# Side-chain requirements of a minibinder for methylated-DNA--protein-cysteine methyltransferase

The target is methylated-DNA--protein-cysteine methyltransferase, with the sequence: MALHRTYYRTAIGLIEIRGTERGIEGVSFVEADEGPQETDLEEKDLEEKRPKGDGAGGEGQRDGEKALPACLQACVQQLDEYFQGARQSFSLALALQGTAFQRRVWEALAAIPFGETRSYREIAEAIGNPKAVRAVGGANHNNPVGIIVPCHRVIGSDGSLTGYGGGLWRKEWLLNHEKAGR

The starting binder has the sequence: QPMSETEKQIRQLVALFEKLAAAIGNPEEFKLVKQEIKEEVAILFDDDEDDAERKSMNRYLDSIQ

All structures and binding effects described here are computed predictions, and none is an experimental observation.

## The binder's loop and second helix

The first trial changes binder Gln9 to Trp, Asp46 to Leu and Asp48 to Glu. Gln9, in the first helix, has no persistent contact with the target. Both aspartates lie in the loop after the second helix, where Asp46 hydrogen-bonds with the target's Arg134 and Asp48 forms a salt bridge to it. The combination is expected to reduce affinity greatly, so the starting design remains the baseline. The variant cannot be placed reliably on the target. Lost polar bonding at position 46 is a plausible cause, although the three effects cannot be separated.

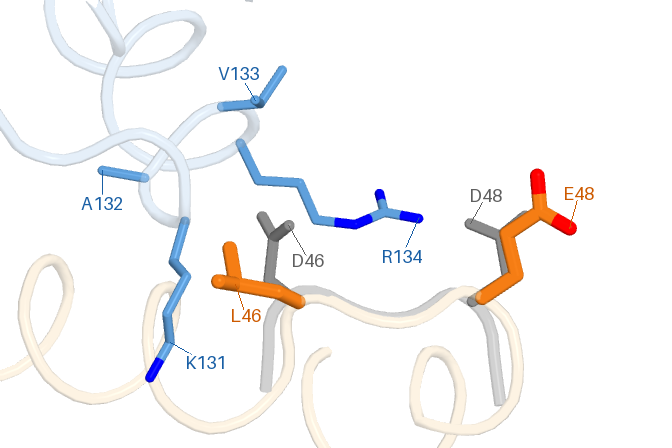
Asp46 to Leu and Asp48 to Glu are overlaid on the baseline pose, with old side chains in gray, new ones in orange and target residues Lys131 through Arg134 in blue. In every panel, a dashed line is a polar contact in that particular model; some don't hold up in repeat predictions, and the text doesn't count them.

In the binder's second helix, the next trial changes Leu32 to His, Glu39 to His and Ile43 to Leu. Leu32 rests against target Gly98 and Thr99, Glu39 hydrogen-bonds to target Thr99 and touches Phe101, and Ile43 meets target Ala132. A large drop in affinity is predicted, and the mutations are discarded. No dependable binding geometry emerges, perhaps because rigid imidazole rings are poor substitutes for an aliphatic side chain and a carboxylate, but no single mutation can be blamed.

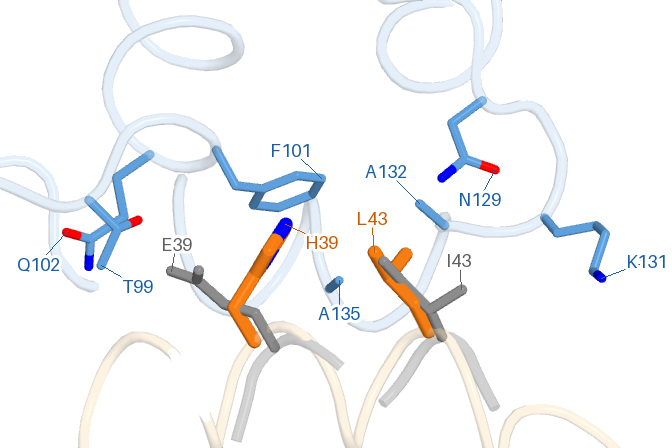
Glu39 to His and Ile43 to Leu are superimposed on the baseline pose near target Thr99, Phe101 and Ala132.

Binder Phe45 to Leu alters a loop residue that only grazes the target's Arg134. Affinity is expected to stay about the same, and the baseline keeps Phe45. Leucine makes equally marginal contact, which suggests that the aromatic ring contributes little.

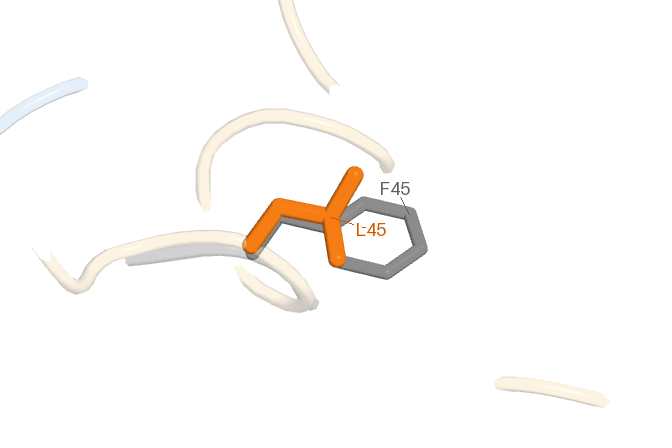
Phe45 to Leu is shown with no target residue near enough to be drawn.

Binder Ile43, which lies against the target's Ala132, is then changed to Gln. This mutation is expected to reduce affinity sharply and is not retained. The model finds no convincing arrangement for the complex. A likely explanation is that the methyl group of alanine suits a hydrophobic partner and cannot compensate an amide for the water it gives up.

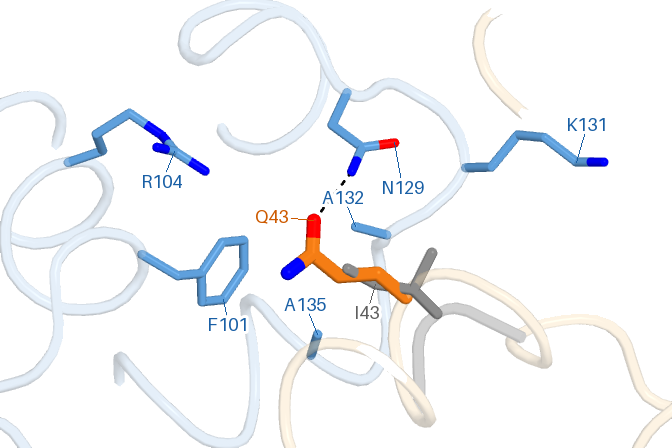
Ile43 to Gln appears among target residues including Phe101, Ala132 and Ala135.

Another trial combines binder Glu36 to Val, Glu39 to Ile and Asp46 to Phe. Both glutamates touch the target's Thr99, with Glu39 also hydrogen-bonding to it and reaching Phe101, while Asp46 bonds with target Arg134. Predicted affinity falls steeply, leaving the baseline unchanged. The binder's position becomes uncertain, possibly because the nonpolar side chains remove hydrogen bonding in the helix and the loop at once.

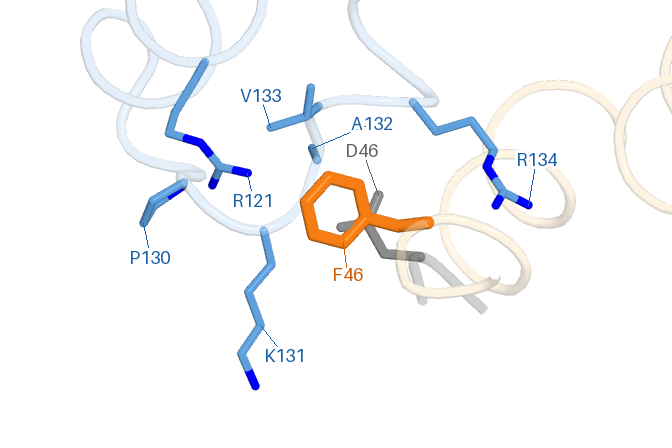
Asp46 to Phe is shown beside target Arg121 and Pro130 through Arg134.

Binder Glu39 to Leu, made alone, replaces the residue that hydrogen-bonds to target Thr99 and lies against Phe101. It is expected to reduce affinity greatly, and Glu39 stays. No well-defined complex results. Leucine could in principle cover an aromatic ring but cannot bond to threonine through its side chain, so the polar interaction appears to matter more than added hydrophobic surface.

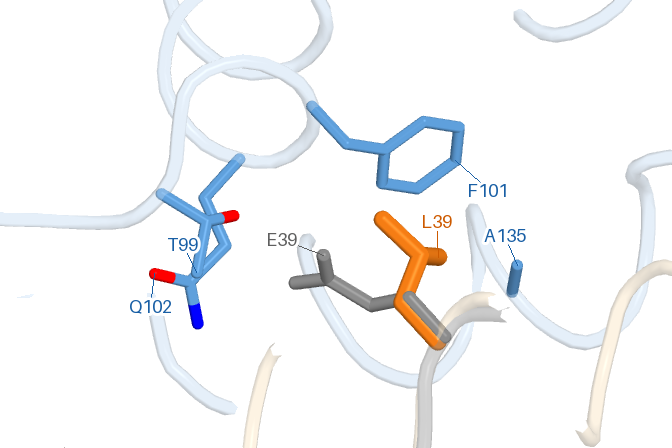
Glu39 to Leu is laid onto the baseline pose with target Thr99, Phe101, Gln102 and Ala135.

## Around the target's Arg134 and Thr99

In the binder's third helix, Arg54 to Phe changes a residue that lies against the target's Arg134, with the two positive charges close together. The mutation is expected to enhance affinity and becomes part of the baseline. Phe54 still touches Arg134, and the gain probably comes from removing repulsion while offering the arginine a flat aromatic surface. Nearby contacts with Arg134 also rearrange: binder Ala42 now touches it and the Phe45 backbone hydrogen-bonds to it, while the bond from the Asp46 backbone and the Asp48 salt bridge are lost.

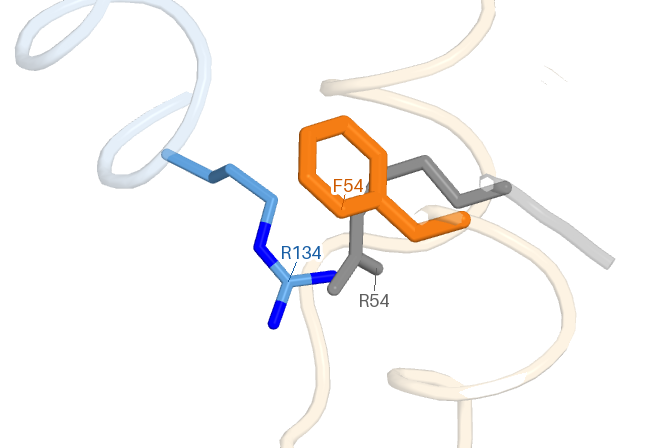
Arg54 to Phe is shown next to target Arg134.

Binder Glu39 to Asp shortens the side chain that hydrogen-bonds to target Thr99 and rests against both Thr99 and Phe101. Predicted affinity rises, and Asp39 is carried forward with Phe54. Aspartate gives up the packing against Thr99 but preserves the hydrogen bond and the Phe101 contact, and binder Ile43 now reaches Phe101 too. The shorter acid may hold its bond with less loss of flexibility while letting the helix settle against the ring.

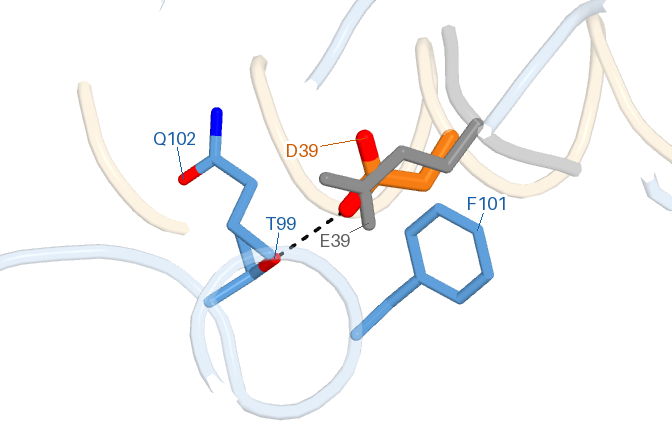
Glu39 to Asp is drawn with target Thr99, Phe101 and Gln102.

Binder Phe45 to Leu is tried again, now that the backbone at this position hydrogen-bonds to the target's Arg134. No appreciable change in affinity is expected, and Phe45 remains. Leu45 makes the same bond, as is reasonable for an interaction that does not use the side chain.

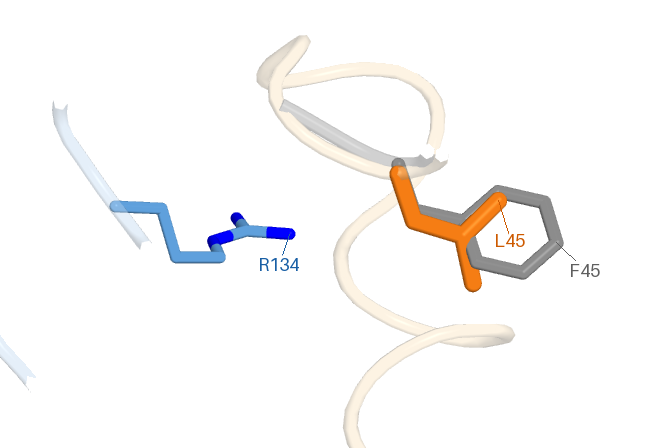
Phe45 to Leu appears beside target Arg134.

The following trial changes binder Gln35 to Ala, Glu36 to Asp and Asp46 to Leu. Gln35 touches target Thr99 and Gln102, and Glu36 touches Thr99. In this baseline, Asp46 leans on target Lys131 and hydrogen-bonds to the backbone of Val133 and Arg134. Together the mutations are expected to reduce affinity severely, and they are dropped. The variant has no reliably modelled orientation. Leucine's side chain cannot accept bonds from backbone amides, which may explain the loss, although the shortened helix residues could also contribute.

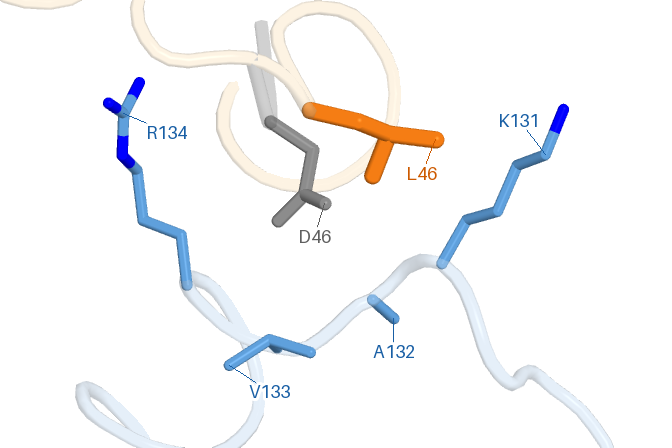
Asp46 to Leu is shown with target Lys131, Ala132, Val133 and Arg134.

Binder Ala42 to Tyr enlarges a second-helix residue that sits against the target's Arg134 and Ala135. Much weaker binding is predicted, so alanine is kept. Tyrosine touches the same residues, but binder Asp46 loses its contact with target Lys131 and its bond to the Val133 backbone. The ring probably needs more room than is available and disturbs the adjoining loop.

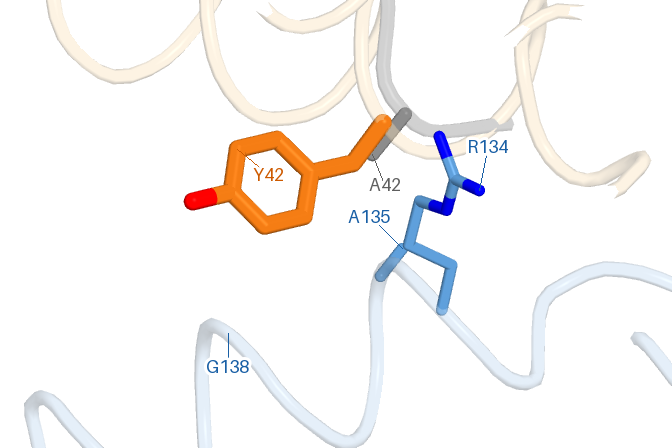
Ala42 to Tyr is drawn near target Arg134, Ala135 and Gly138.

Binder Asp39, the partner of target Thr99 and Phe101, is next changed to Val. The expected result is a large reduction in affinity, and the baseline stands. The model cannot settle on a bound structure. Valine is close to aspartate in size, so a short side chain without the carboxylate seems insufficient.

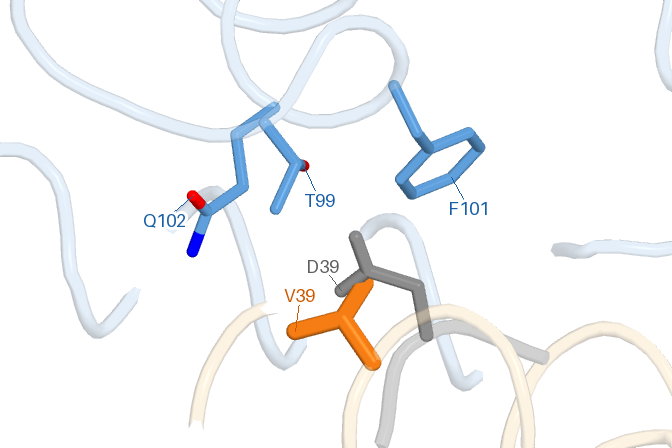
Asp39 to Val appears with target Thr99, Phe101 and Gln102.

## The loop and the surrounding helices

Binder Phe45 to Trp, Asp46 to Tyr and Phe54 to Asp are introduced together. All three original residues engage the target's Arg134, the first two by hydrogen bonds and Phe54 by packing, and Asp46 also contacts target Lys131 and Val133. The set is expected to reduce affinity greatly and is not adopted.

The binder shifts on the target. Trp45 and Tyr46 touch Arg134 without hydrogen-bonding to it, and binder Asp51 loses its salt bridge to that residue. Asp54 meets target Gly156 and bonds to the backbone of Ser157 and Asp158, close to the negative charge of the latter. Binder Ser56 gains a hydrogen bond to Arg134, and binder Met57 reaches target Tyr120 and Val133. These new contacts apparently do not make up for the loss of the original polar network.

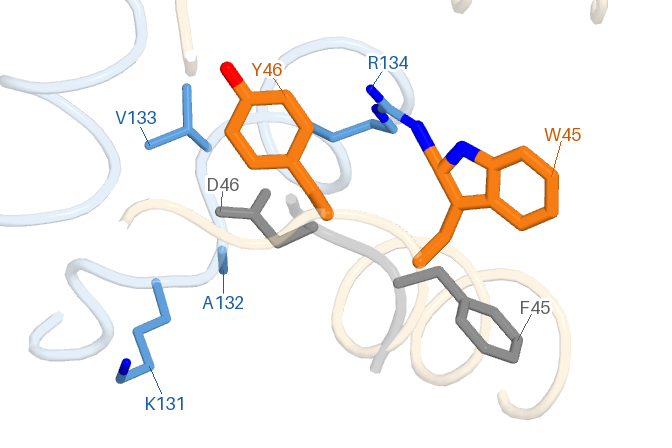
Asp46 to Tyr and Phe45 to Trp are shown with target Lys131 through Arg134.

Binder Glu28 to Ser affects a second-helix position that makes no lasting contact with the target. Predicted affinity is essentially unchanged, and Glu28 is retained. Serine also stays out of the interface, which probably accounts for the neutral result.

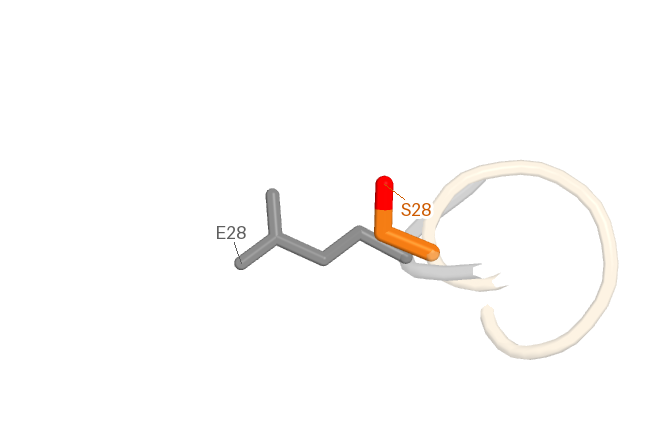
Glu28 to Ser is shown without target residues, none being close enough to draw.

Binder Phe54 to Ile exchanges the ring lying against target Arg134 for a branched aliphatic group. This is expected to reduce affinity, so Phe54 stays. Isoleucine still touches Arg134, and the salt bridge from binder Asp48 returns, but binder Asp46 loses its contact with target Lys131 and its bonds to the Val133 and Arg134 backbone. The shape of residue 54 therefore seems to influence how the loop sits, in a way that hydrophobicity alone does not reproduce.

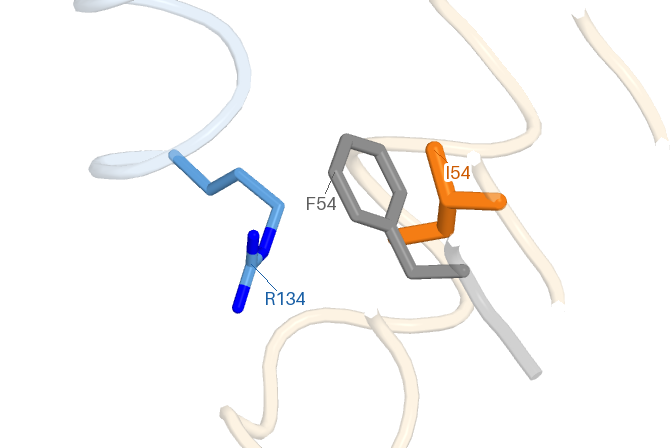
Phe54 to Ile is drawn beside target Arg134.

The next trial changes binder Gln12 to Lys in the first helix, Asp48 to Pro in the loop and Ser56 to Lys in the third helix. None of these residues contacts the target consistently in the baseline. The combination is expected to enhance affinity, and all three mutations are carried forward. Neither lysine makes a stable contact, Pro48 only brushes target Arg134, and binder Asp46 gains contact with target Ala132. These small changes do not clearly explain the gain. Proline may stiffen the loop, but its effect is not isolated from that of the lysines.

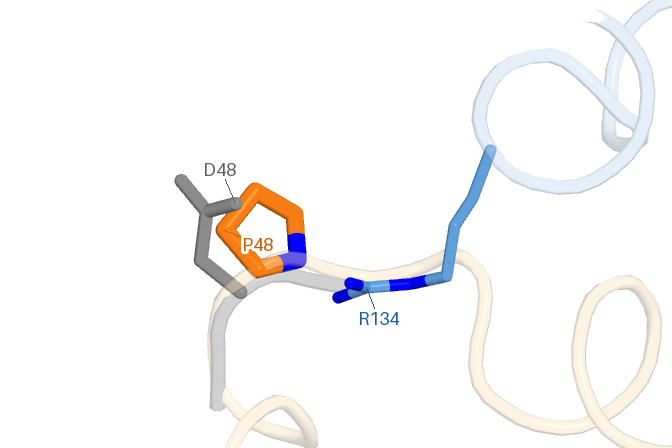
Asp48 to Pro appears with target Arg134.

## The contact face of the second helix

Binder Ala42 to Glu places an acid where a methyl group meets the target's Arg134 and Ala135. A steep decline in affinity is predicted, and the mutation is set aside. Glu42 forms no salt bridge with the arginine and touches only Ala135, while binder Asp46 loses its packing against target Lys131 and Ala132. As with tyrosine, the likely problem is size, which a complementary charge does not overcome.

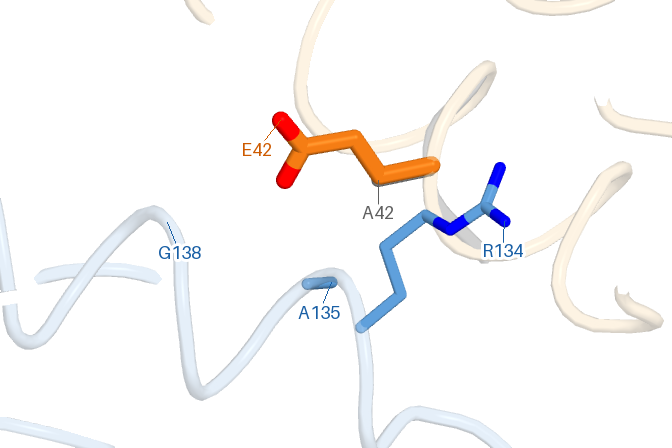
Ala42 to Glu is shown near target Arg134, Ala135 and Gly138.

Binder Asp39 to Gln substitutes a neutral amide for the acid that bonds to target Thr99 and touches Phe101. It is expected to reduce affinity greatly, and Asp39 remains. No trustworthy placement of the binder is found. Because glutamate, of similar length, supports a bound structure in earlier designs, the missing carboxylate is a more likely cause than the longer chain.

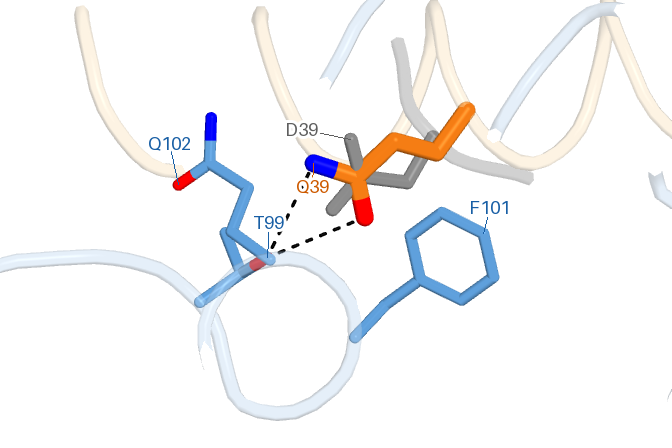
Asp39 to Gln is drawn with target Thr99, Phe101 and Gln102.

## The interface as a whole

The best design overall carries Gln12 to Lys, Glu39 to Asp, Asp48 to Pro, Arg54 to Phe and Ser56 to Lys. Its interface is modelled with confidence, and it is predicted to bind far more strongly than the starting design.

Its sequence is: QPMSETEKQIRKLVALFEKLAAAIGNPEEFKLVKQEIKDEVAILFDDPEDDAEFKKMNRYLDSIQ

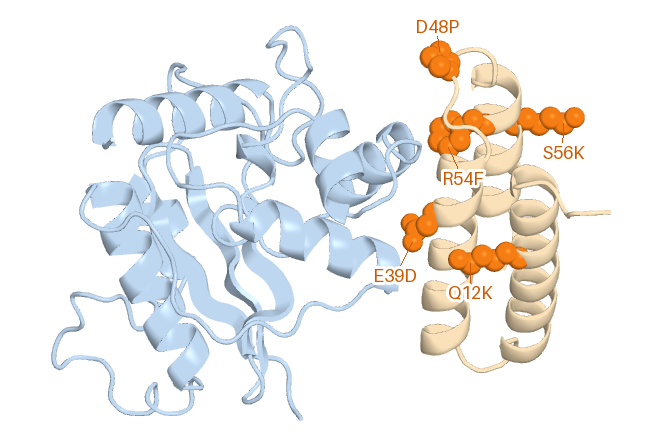
The whole final complex shows the target in pale blue and the binder in pale orange, with side chains that differ from the start as orange spheres.

The predictions favor a binder that engages two parts of this target. At the target's Thr99 and Phe101, they favor a carboxylate at binder position 39, preferably aspartate, and a hydrophobic isoleucine at 43 spanning target Phe101, Ala132 and Ala135. Binder Leu32, Gln35 and Glu36 add packing around Thr99, though none is tested alone. Along target Lys131 to Ala135, they favor a small residue at binder position 42, an aromatic ring at 54 and an Asp51 salt bridge to Arg134. Binder Asp46 appears important for holding the target backbone, although it is only replaced alongside other residues. Position 45 bonds through its backbone and accepts leucine, and Pro48, Lys12 and Lys56 are supported only as a group.

The changes to avoid, on these predictions, are a neutral residue at binder position 39, bulk at 42, a polar amide at 43, a positive charge at 54 and, more tentatively, a hydrophobic or aromatic replacement for Asp46.